The target is a nuclear transport factor 2 family protein from Pseudomonadota.

Target sequence: MTAMDFRNLLLLRLEIEALNSEFAYLIDHDQSERVADLFTVDGVYGRSTGGRSVGREAIRNSYSLRKDNGPRTARHIFSNLRLTPLDDGRVGGSCVLTLFAKDGLPPHPADPMVVADYDDIYECGDDGRWRFKERIITWIFVREGASSPLALGAGQEKR

Starting minibinder sequence: KIIRSPEEKEAMKKKAVEYLTKKKGSIEKHGIDFEELLDKAIKAIEEDDDEQIMELNDLLNPI

Structure prediction before any mutation:
């Protein structure tokens, strides 16, 4: 690896970290609908084994709908960012999300709602900005009793 | 795969209808078809399709 290649990888890492920090900031500070602007126009957000929000406007609609639920206290904490440049100029990545979230105003007990893995594809646009082309979520640890909009009946208590 | 009794499915459908109907105005304000969303939720519960249920939950409450 040349010295120029090493510097390029460091700059890439900083740009992707800034993108992820902006993702967290927008959600955690009442600007969650703006998260969609961090995705490409055809960006995808969702679970590895489920349907997805396909396209920037679908992502915006989902977050806007959530914002209408009322105040929520959340802090998205990302860690363990790992990046893999791809042959086509895109970048693959993974990181761990630790999410503290509860409805209502702070303070709340200090227990995480979920620990999740993000698996991402990042893309640099013609404007020179890196965006999420794809962000796929896998829930790894889930707080007992964390609410779901659509209840799963009696089995919900056994998460 | 969790397979639920008919009684459990009816309770889940009732809760889904109640939750989504309460939010109908908000859902439609943001360009989401309420009737289509409701039909998907009911179908997923009837078919014990937990992956689809989780997908709908992520749409309604993205993290």
């Amino acid at each position: 690896m040349t010295a120029m290649d090493f510097r390029n990888l460091l700059l890439l890492r900083l740009e992707i970290e800034a993108l992820n920090s902006e993702f967290a900031y927008l959600i955690d500070h009442d600007q969650s609908e703006r998260v969609a602007d961090l995705f490409t126009v055809d960006g995808v957000y969702g679970r590895s084994t489920g349907g997805r929000s396909v396209g920037r406007e679908a992502i915006r609609n989902s977050y806007s709908l959530r914002k209408d639920n009322g105040p929520r206290t959340a802090r998205h904490i990302f860690s363990n960012l790992r990046l893999t440049p791809l042959d086509d100029g895109r970048v693959g990545g993974s990181c761990v999300l630790t999410l503290f979230a509860k409805d209502g105003l702070p303070p709340h007990p200090a227990d995480p709602m979920v620990v999740a893995d993000y698996d991402d594809i990042y893309e640099c646009g013609d404007d020179g900005r890196w965006r999420f082309k794809e962000r796929i979520i896998t829930w790894i640890f889930v707080r007992e009793g964390a609410s779901s909009p659509l209840a799963l009946g009696a089995g919900q208590e056994k998460r | 795969k969790i397979i639920r009794s008919p009684e459990e499915k009816e309770a889940m459908k009732k809760k889904a209808v109640e939750y989504l109907t309460k939010k109908k105005g908000s859902i439609e304000k943001h360009g989401i078809d309420f009737e289509e969303l409701l039909d998907k939720a009911i179908k997923a519960i009837e078919e014990d399709d937990d992956e689809q249920i989780m997908e709908l939950n992520d749409l309604l409450n993205p993290i």

Every structure and every effect on binding described here comes from computation rather than experiment.

## Mutant 1: p.Leu59Phe

In helix 3 of the binder, Leu59 rests against target Ser62 and forms a backbone hydrogen bond with it. It seems that p.Leu59Phe, placed in the starting design, favors predicted binding, and this mutant becomes the parent sequence. Phe59 keeps both interactions and also reaches target Asn61 and Leu65, although binder His30 and Asn61 lose some contacts. The larger ring probably covers this target helix more fully.

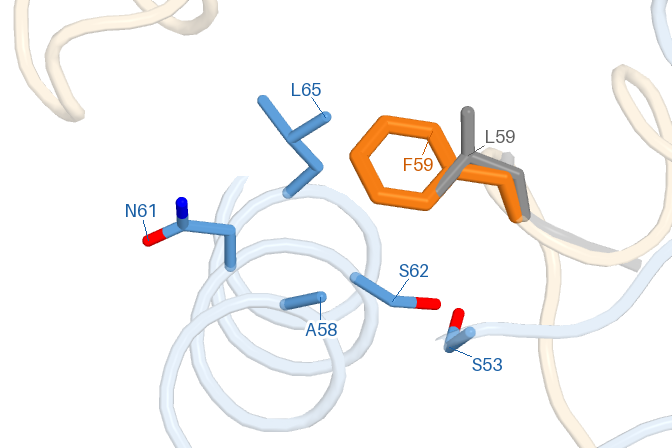
Binder replacement p.Leu59Phe, with the old side chain in gray, the new one in orange and target residues, including Asn61, Ser62 and Leu65, in blue. Throughout, dashed lines are the polar contacts of just the one model drawn; some don't hold up in repeat predictions, and the text doesn't count them.

## Mutant 2: p.Asn57Asp

Binder Asn57, in helix 3, lies along target Ser148, Pro149 and Leu150, hydrogen bonding to Ser148 and the Leu150 backbone. The p.Asn57Asp mutant is predicted to bind about as strongly as the parent sequence, which is retained. Asp57 keeps only the bond to Ser148. New packing between binder Asn61 and target Arg66 may offset the losses.

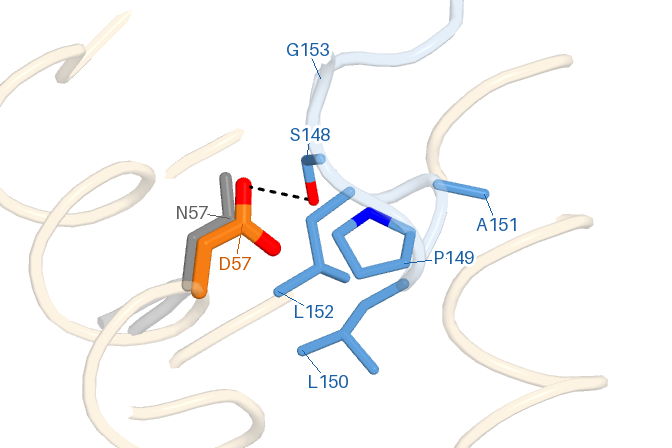
Replacement p.Asn57Asp beside target residues Ser148 to Gly153.

## Mutant 3: p.Glu8Asp

Glu8, in binder helix 1, has no lasting contact with the target. There is reason to expect that p.Glu8Asp makes binding neither stronger nor weaker, and it is not adopted. Asp8 is equally unengaged, so shortening the side chain while keeping its charge presumably leaves the interface undisturbed.

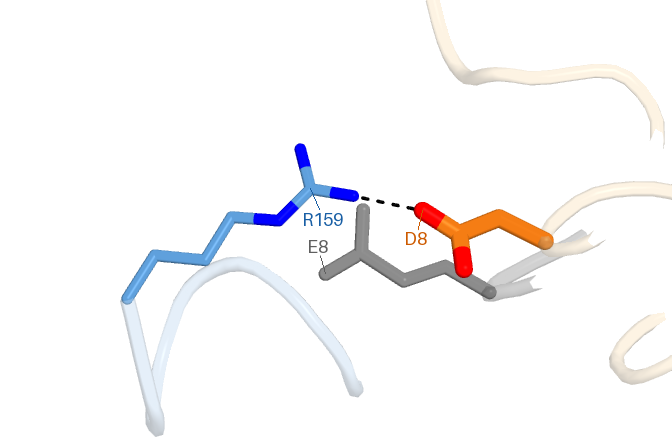
Replacement p.Glu8Asp, shown with target Arg159.

## Mutant 4: p.His30Tyr

Binder His30, in helix 1, touches target Ser64 and hydrogen bonds to Asp68. In the parent sequence, p.His30Tyr appears favorable to modelled binding, and it is carried forward. Tyr30 preserves the hydrogen bond while lying across target Asn61, Ser64, Leu65 and Asp68. This broader packing seems to outweigh a lost contact between binder Ile53 and target Leu152.

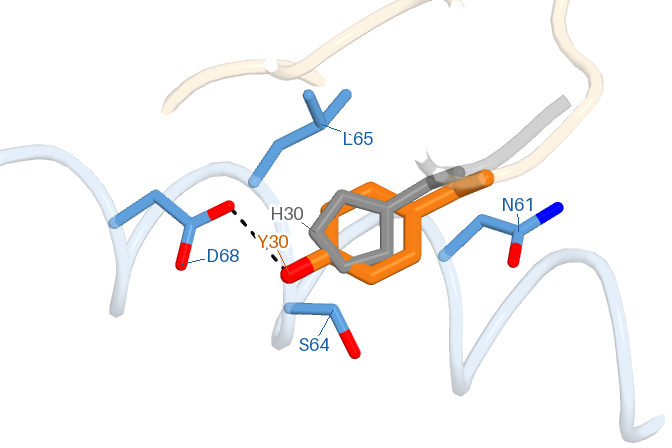
Replacement p.His30Tyr among target Asn61, Ser64, Leu65 and Asp68.

## Mutant 5: p.Met12Leu

Met12 of binder helix 1 leans on target Leu152. The p.Met12Leu mutant probably binds about as well, according to the prediction, and the parent sequence stands. The shorter, branched Leu12 only grazes target Ala151, and binder Leu60 parts from target Pro149, suggesting that the lost contacts contribute little.

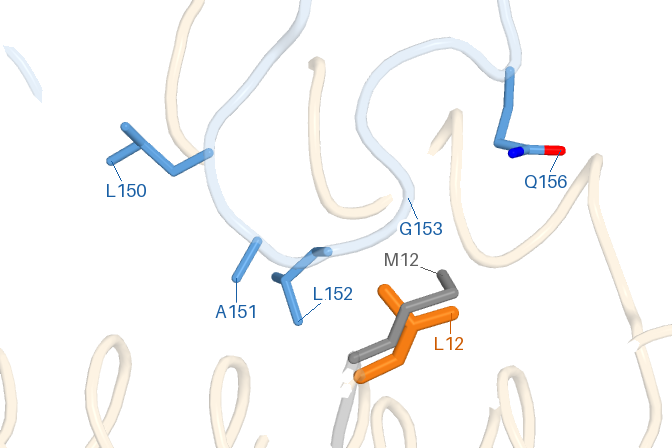
Replacement p.Met12Leu near target Leu150, Ala151 and Leu152.

## Mutant 6: p.Ile32Trp

From a binder loop, Ile32 contacts target Asn61 and Leu65. There is reason to expect that p.Ile32Trp makes binding much weaker, and it is discarded. Trp32 touches only target Asn61, while binder Phe59 loses its packing against target Asn61 and Ser62. The bulky indole may crowd the surface that the phenylalanine occupies.

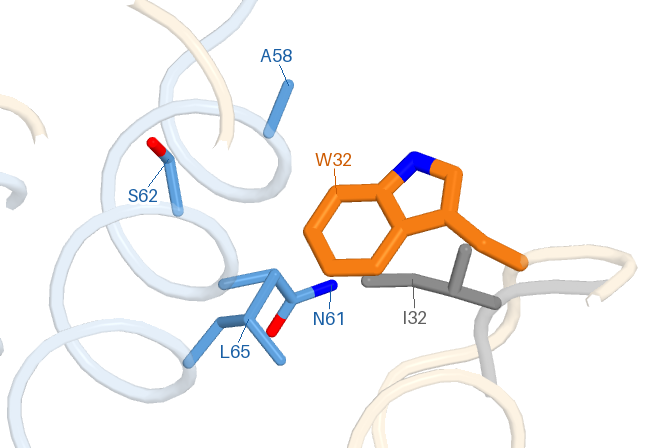
Replacement p.Ile32Trp with target Ala58, Asn61, Ser62 and Leu65.

## Mutant 7: p.Asn61Gln

The binder's own Asn61, in its C-terminal loop, hydrogen bonds to target Arg66 and touches Pro149. It seems that p.Asn61Gln is unfavorable to predicted binding, so asparagine stays. Gln61 still meets Pro149 but loses the hydrogen bond, and packing gained by binder Ile2, Ile53 and Asp58 does not compensate. The extra methylene probably moves the amide out of register with the arginine.

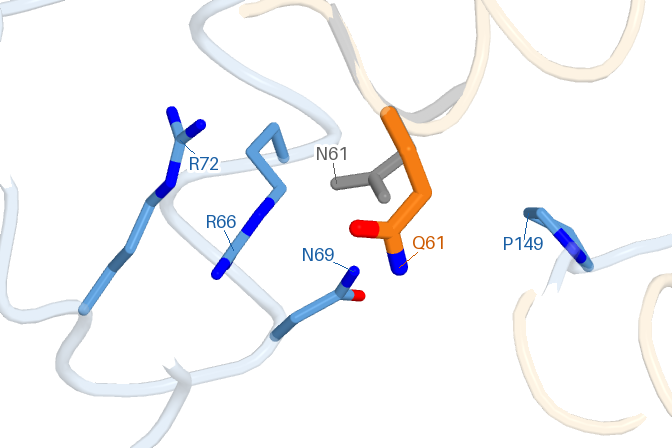
Binder replacement p.Asn61Gln with target Arg66, Asn69, Arg72 and Pro149.

## Mutant 8: p.Ile32Arg

This replacement puts a charge at binder Ile32, which sits against target Asn61 and Leu65. The p.Ile32Arg mutant is predicted to bind far less strongly and is set aside. It cannot be placed reliably on the target, so its contacts offer no explanation. Taken with the tryptophan result, it suggests that the position suits a compact nonpolar side chain.

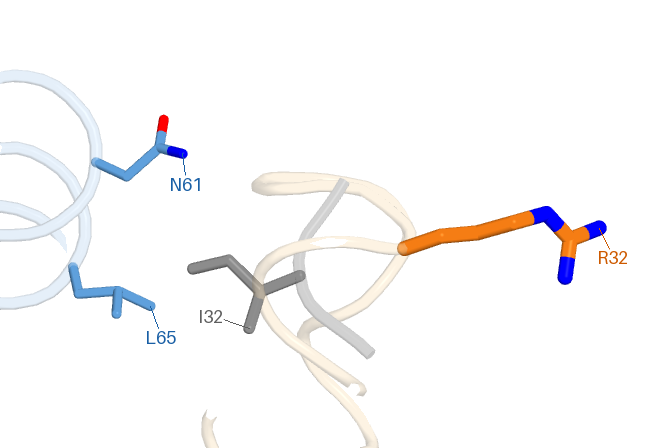
Replacement p.Ile32Arg, overlaid on the parent pose, with target Asn61 and Leu65.

## Mutant 9: p.Tyr30Phe

Binder Tyr30 spans target Asn61, Ser64, Leu65 and Asp68, and hydrogen bonds to the last of these. Removing its hydroxyl through p.Tyr30Phe is expected to weaken binding, and tyrosine is kept. Phe30 retains most of the packing and gains a backbone hydrogen bond to target Asn61, but the bond to Asp68 disappears, and binder Phe59 loses touch with target Leu65. The hydroxyl therefore appears to add something that the ring alone cannot.

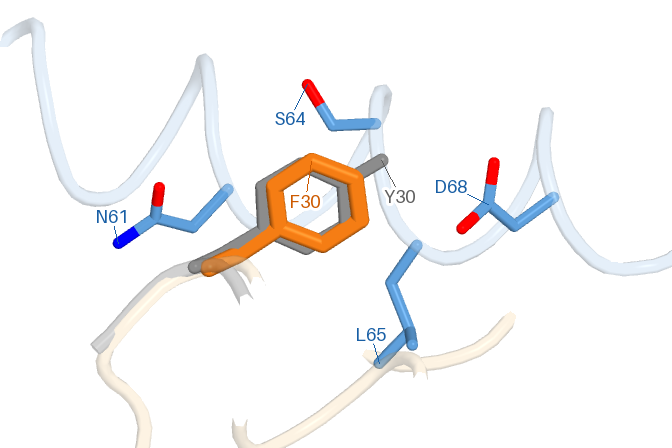
Replacement p.Tyr30Phe beside target Asn61, Ser64, Leu65 and Asp68.

## Mutant 10: p.Tyr30Asp

Here a short acid replaces binder Tyr30, which covers the target helix between Asn61 and Asp68. In the parent sequence, p.Tyr30Asp seems highly unfavorable to computed binding, and it is rejected. Asp30 reaches only target Asn61. Target Asp68 also loses its packing with binder Ser26 and its salt bridge with binder Lys29. Repulsion between the two carboxylates plausibly compounds the loss of the ring.

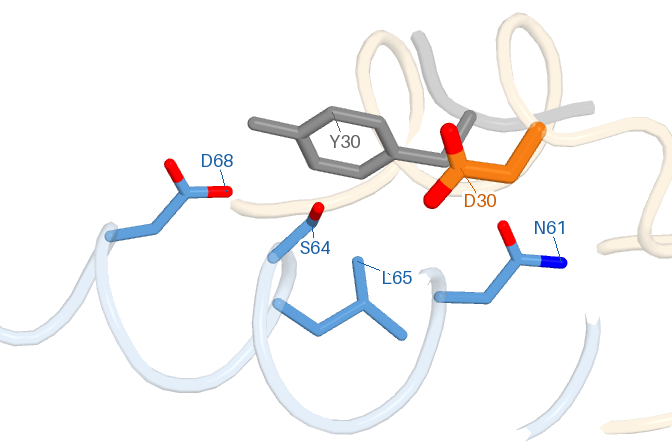
Replacement p.Tyr30Asp with target Asn61, Ser64, Leu65 and Asp68.

## Mutant 11: p.Ala16Gly + p.Lys23Gln + p.Tyr30Asp + p.Phe59Leu

Binder Ala16 brushes target Leu150, binder Lys23 hydrogen bonds to target Asn69 and the Leu65 backbone, and binder Tyr30 and Phe59 both press on that same target helix. The combined mutant is predicted to bind much less strongly, leaving the parent sequence unchanged. No dependable arrangement of the complex emerges. Since p.Tyr30Asp is very damaging alone, it could suffice as an explanation, but the other contributions cannot be separated.

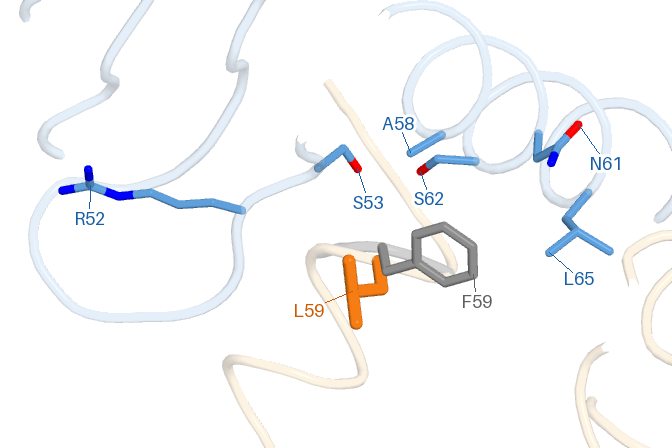
The p.Phe59Leu component, with target residues including Asn61, Ser62 and Leu65.

## Mutant 12: p.Asp58Glu

Asp58, in binder helix 3, forms a salt bridge with target Arg47. There is reason to expect that p.Asp58Glu makes binding weaker, and it is not retained. Glu58 touches target Arg47 and Tyr45 and hydrogen bonds to the tyrosine, but the salt bridge is gone. Binder Ile32 and Phe59 also lose contact with target Asn61. As the charge is unchanged, the placement of the carboxylate is probably what matters.

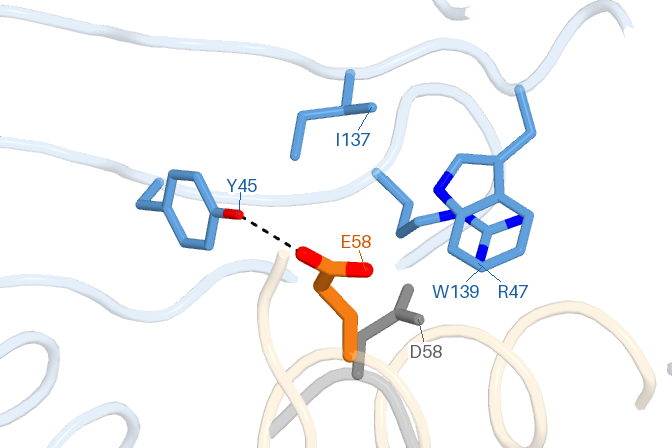
Replacement p.Asp58Glu with target Tyr45, Arg47, Ile137 and Trp139.

## Mutant 13: p.Tyr19Arg + p.Glu51Leu + p.Asn61Gln + p.Pro62Leu

Binder Tyr19 and Asn61 touch target Pro149, the asparagine also bonding to target Arg66, while binder Glu51 skims target Gly50 and Gly51. Binder Pro62 nestles against target Ser62, Tyr63 and Arg66, with a backbone hydrogen bond to Arg72. Together, the replacements seem strongly unfavorable to predicted binding, and the set is dropped. The modelled complex is too uncertain to interpret. Only p.Asn61Gln has been tried alone, and its smaller penalty suggests that the others add to the harm.

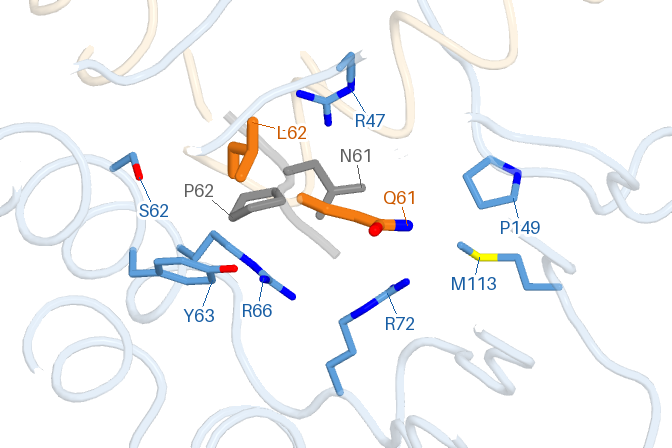
Replacements p.Pro62Leu + p.Asn61Gln near target Ser62, Tyr63, Arg66, Arg72 and Pro149.

## Mutant 14: p.Lys23Arg

Lys23, in binder helix 1, rests on target Leu65 and hydrogen bonds to its backbone and to target Asn69. The p.Lys23Arg mutant probably binds more strongly, by the computed estimate, and becomes the parent sequence. Arg23 keeps the backbone bond and now packs against Asn69. Binder Ile53 gains contact with target Leu150, whereas binder Ile32, Phe59 and Leu60 lose some packing. The guanidinium group may suit the backbone carbonyl better, though these mixed changes do not clearly explain the gain.

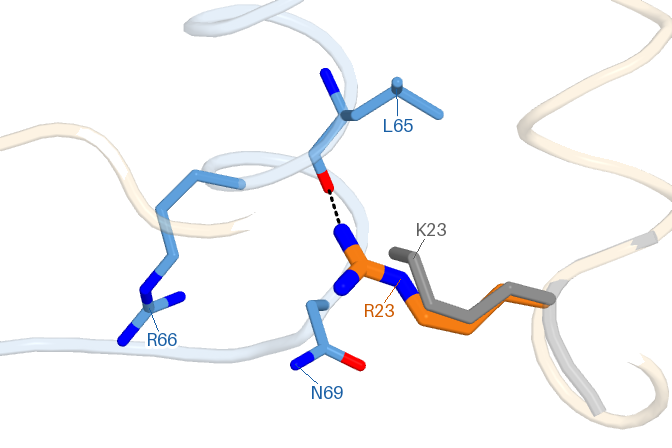
Replacement p.Lys23Arg beside target Leu65, Arg66 and Asn69.

## Mutant 15: p.Asn57Asp

In the present parent sequence, binder Asn57 makes only glancing contact with target Ser148 and Ala151. Here p.Asn57Asp is expected to leave binding essentially unchanged, and it is again passed over. Asp57 packs against target Ser148 and Leu150 and hydrogen bonds to Ser148 and the backbones of Leu150 and Ala151. The cost of stripping water from a carboxylate may cancel the benefit of these bonds.

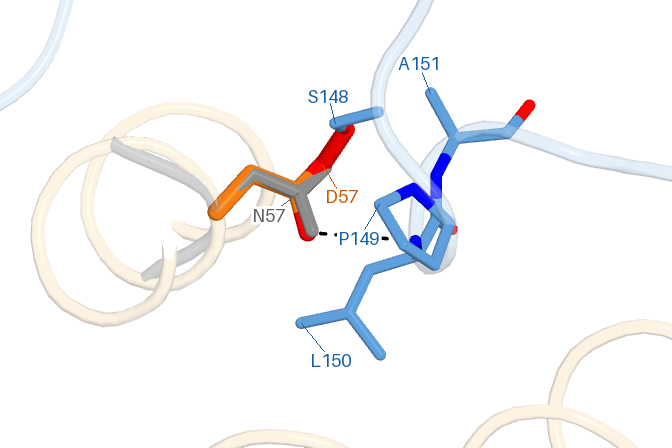
Replacement p.Asn57Asp alongside target residues Ser148 to Ala151.

## Mutant 16: p.Glu51Leu + p.Met54Gln + p.Glu55Ala + p.Leu56Ile

Within binder helix 3, Met54 contacts target Arg47 and Glu55 contacts target Gly51, while Glu51 and Leu56 have no persistent target partner. It seems that this combination favors predicted binding, and all four replacements enter the parent sequence. Binder Leu51 now meets target Thr49, and binder Gln54 hydrogen bonds to that threonine while staying against Arg47. Binder Ala55 and Ile56 lightly touch target Gly51 and Leu150, respectively, and binder Tyr19 gains packing with Leu150. Closer engagement of Thr49 is a plausible cause, but no single replacement can be credited.

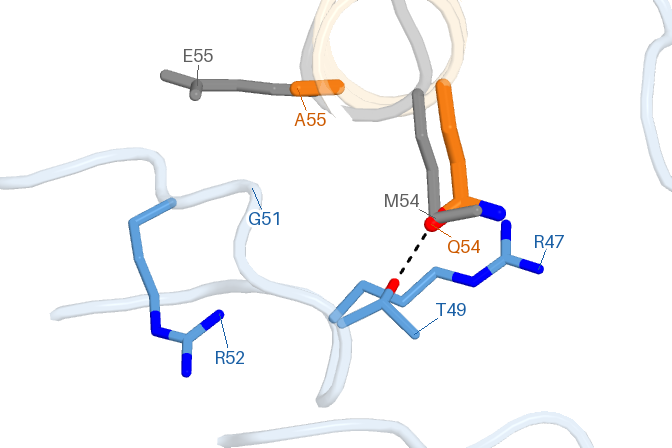
Replacements p.Met54Gln + p.Glu55Ala with target Arg47, Thr49, Gly51 and Arg52.

## Mutant 17: p.Arg4Ser + p.Ile27Tyr + p.Ala55Tyr + p.Phe59Asn

Binder Arg4 and Ala55 just reach target Gly155 and Gly51, respectively. Binder Ile27 and Phe59 both cover target Leu65, and the phenylalanine also engages target Ser62. There is reason to expect that these replacements make binding far weaker, and none is kept. Without a trustworthy structure the cause is uncertain, although disrupted nonpolar packing around Leu65 is a reasonable guess.

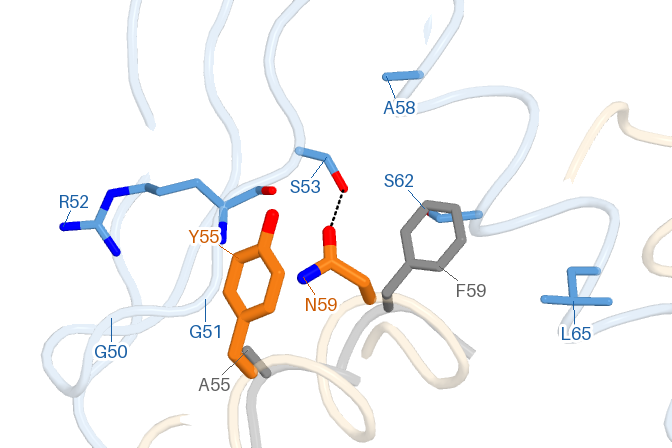
Replacements p.Phe59Asn + p.Ala55Tyr near target Gly51, Ser53, Ser62 and Leu65.

## Mutant 18: p.Tyr30Gln

Binder Tyr30 still lies over target Asn61, Ser64, Leu65 and Asp68, hydrogen bonded to the aspartate. Placed in the parent sequence, p.Tyr30Gln appears unfavorable to modelled binding and is not adopted. Gln30 touches the first three residues but loses Asp68 entirely. Of the side chains tried here, only tyrosine combines broad packing with that hydrogen bond, which probably explains its advantage.

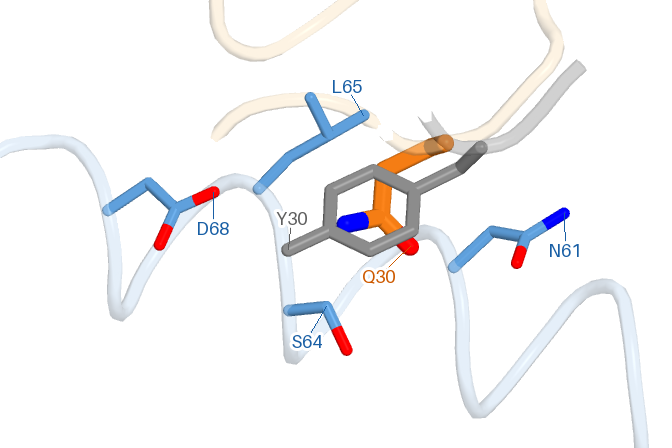
Replacement p.Tyr30Gln among target Asn61, Ser64, Leu65 and Asp68.

## The resulting design

The best design is mutant 16, which carries p.Lys23Arg + p.His30Tyr + p.Glu51Leu + p.Met54Gln + p.Glu55Ala + p.Leu56Ile + p.Leu59Phe. It is predicted to bind far more strongly than the starting design, through a confidently modelled interface.

Final sequence: KIIRSPEEKEAMKKKAVEYLTKRKGSIEKYGIDFEELLDKAIKAIEEDDDLQIQAINDFLNPI

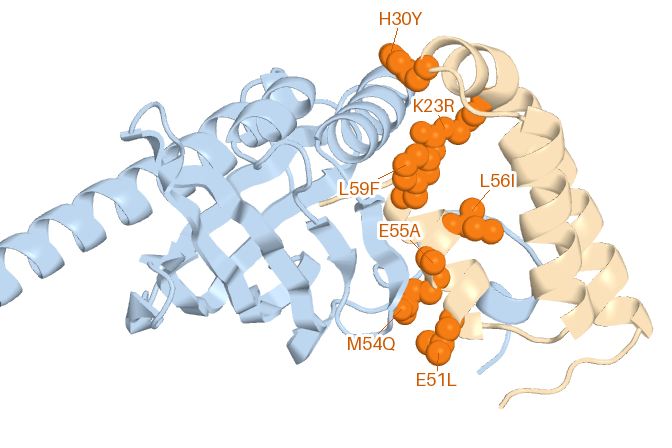
The final complex, with the target in pale blue, the binder in pale orange and side chains that differ from the start as orange spheres.

The predictions favor a binder that surrounds target Leu65 with nonpolar surface while satisfying the polar groups nearby. Binder Ile27, Tyr30 and Phe59 supply the packing, binder Ser26, Lys29 and the Tyr30 hydroxyl engage target Asp68, and binder Arg23 bonds to the Leu65 backbone. At target Arg47 they favor a short acid at binder position 58, and they favor Leu51, Gln54, Ala55 and Ile56 in helix 3 as a group. At the binder's C terminus, Asn61 and Pro62 meet target Arg66, and Ile63 covers target Leu99, Ile137 and Trp139, although the proline and isoleucine are not tested individually.

Binder positions 8, 12 and 57 tolerate the conservative replacements tried, without predicted gain. The predictions argue against a bulky or positively charged residue at position 32, against lengthening the side chain at 58 or 61, and against giving up either the ring or the hydroxyl at position 30, most of all for an acid facing target Asp68.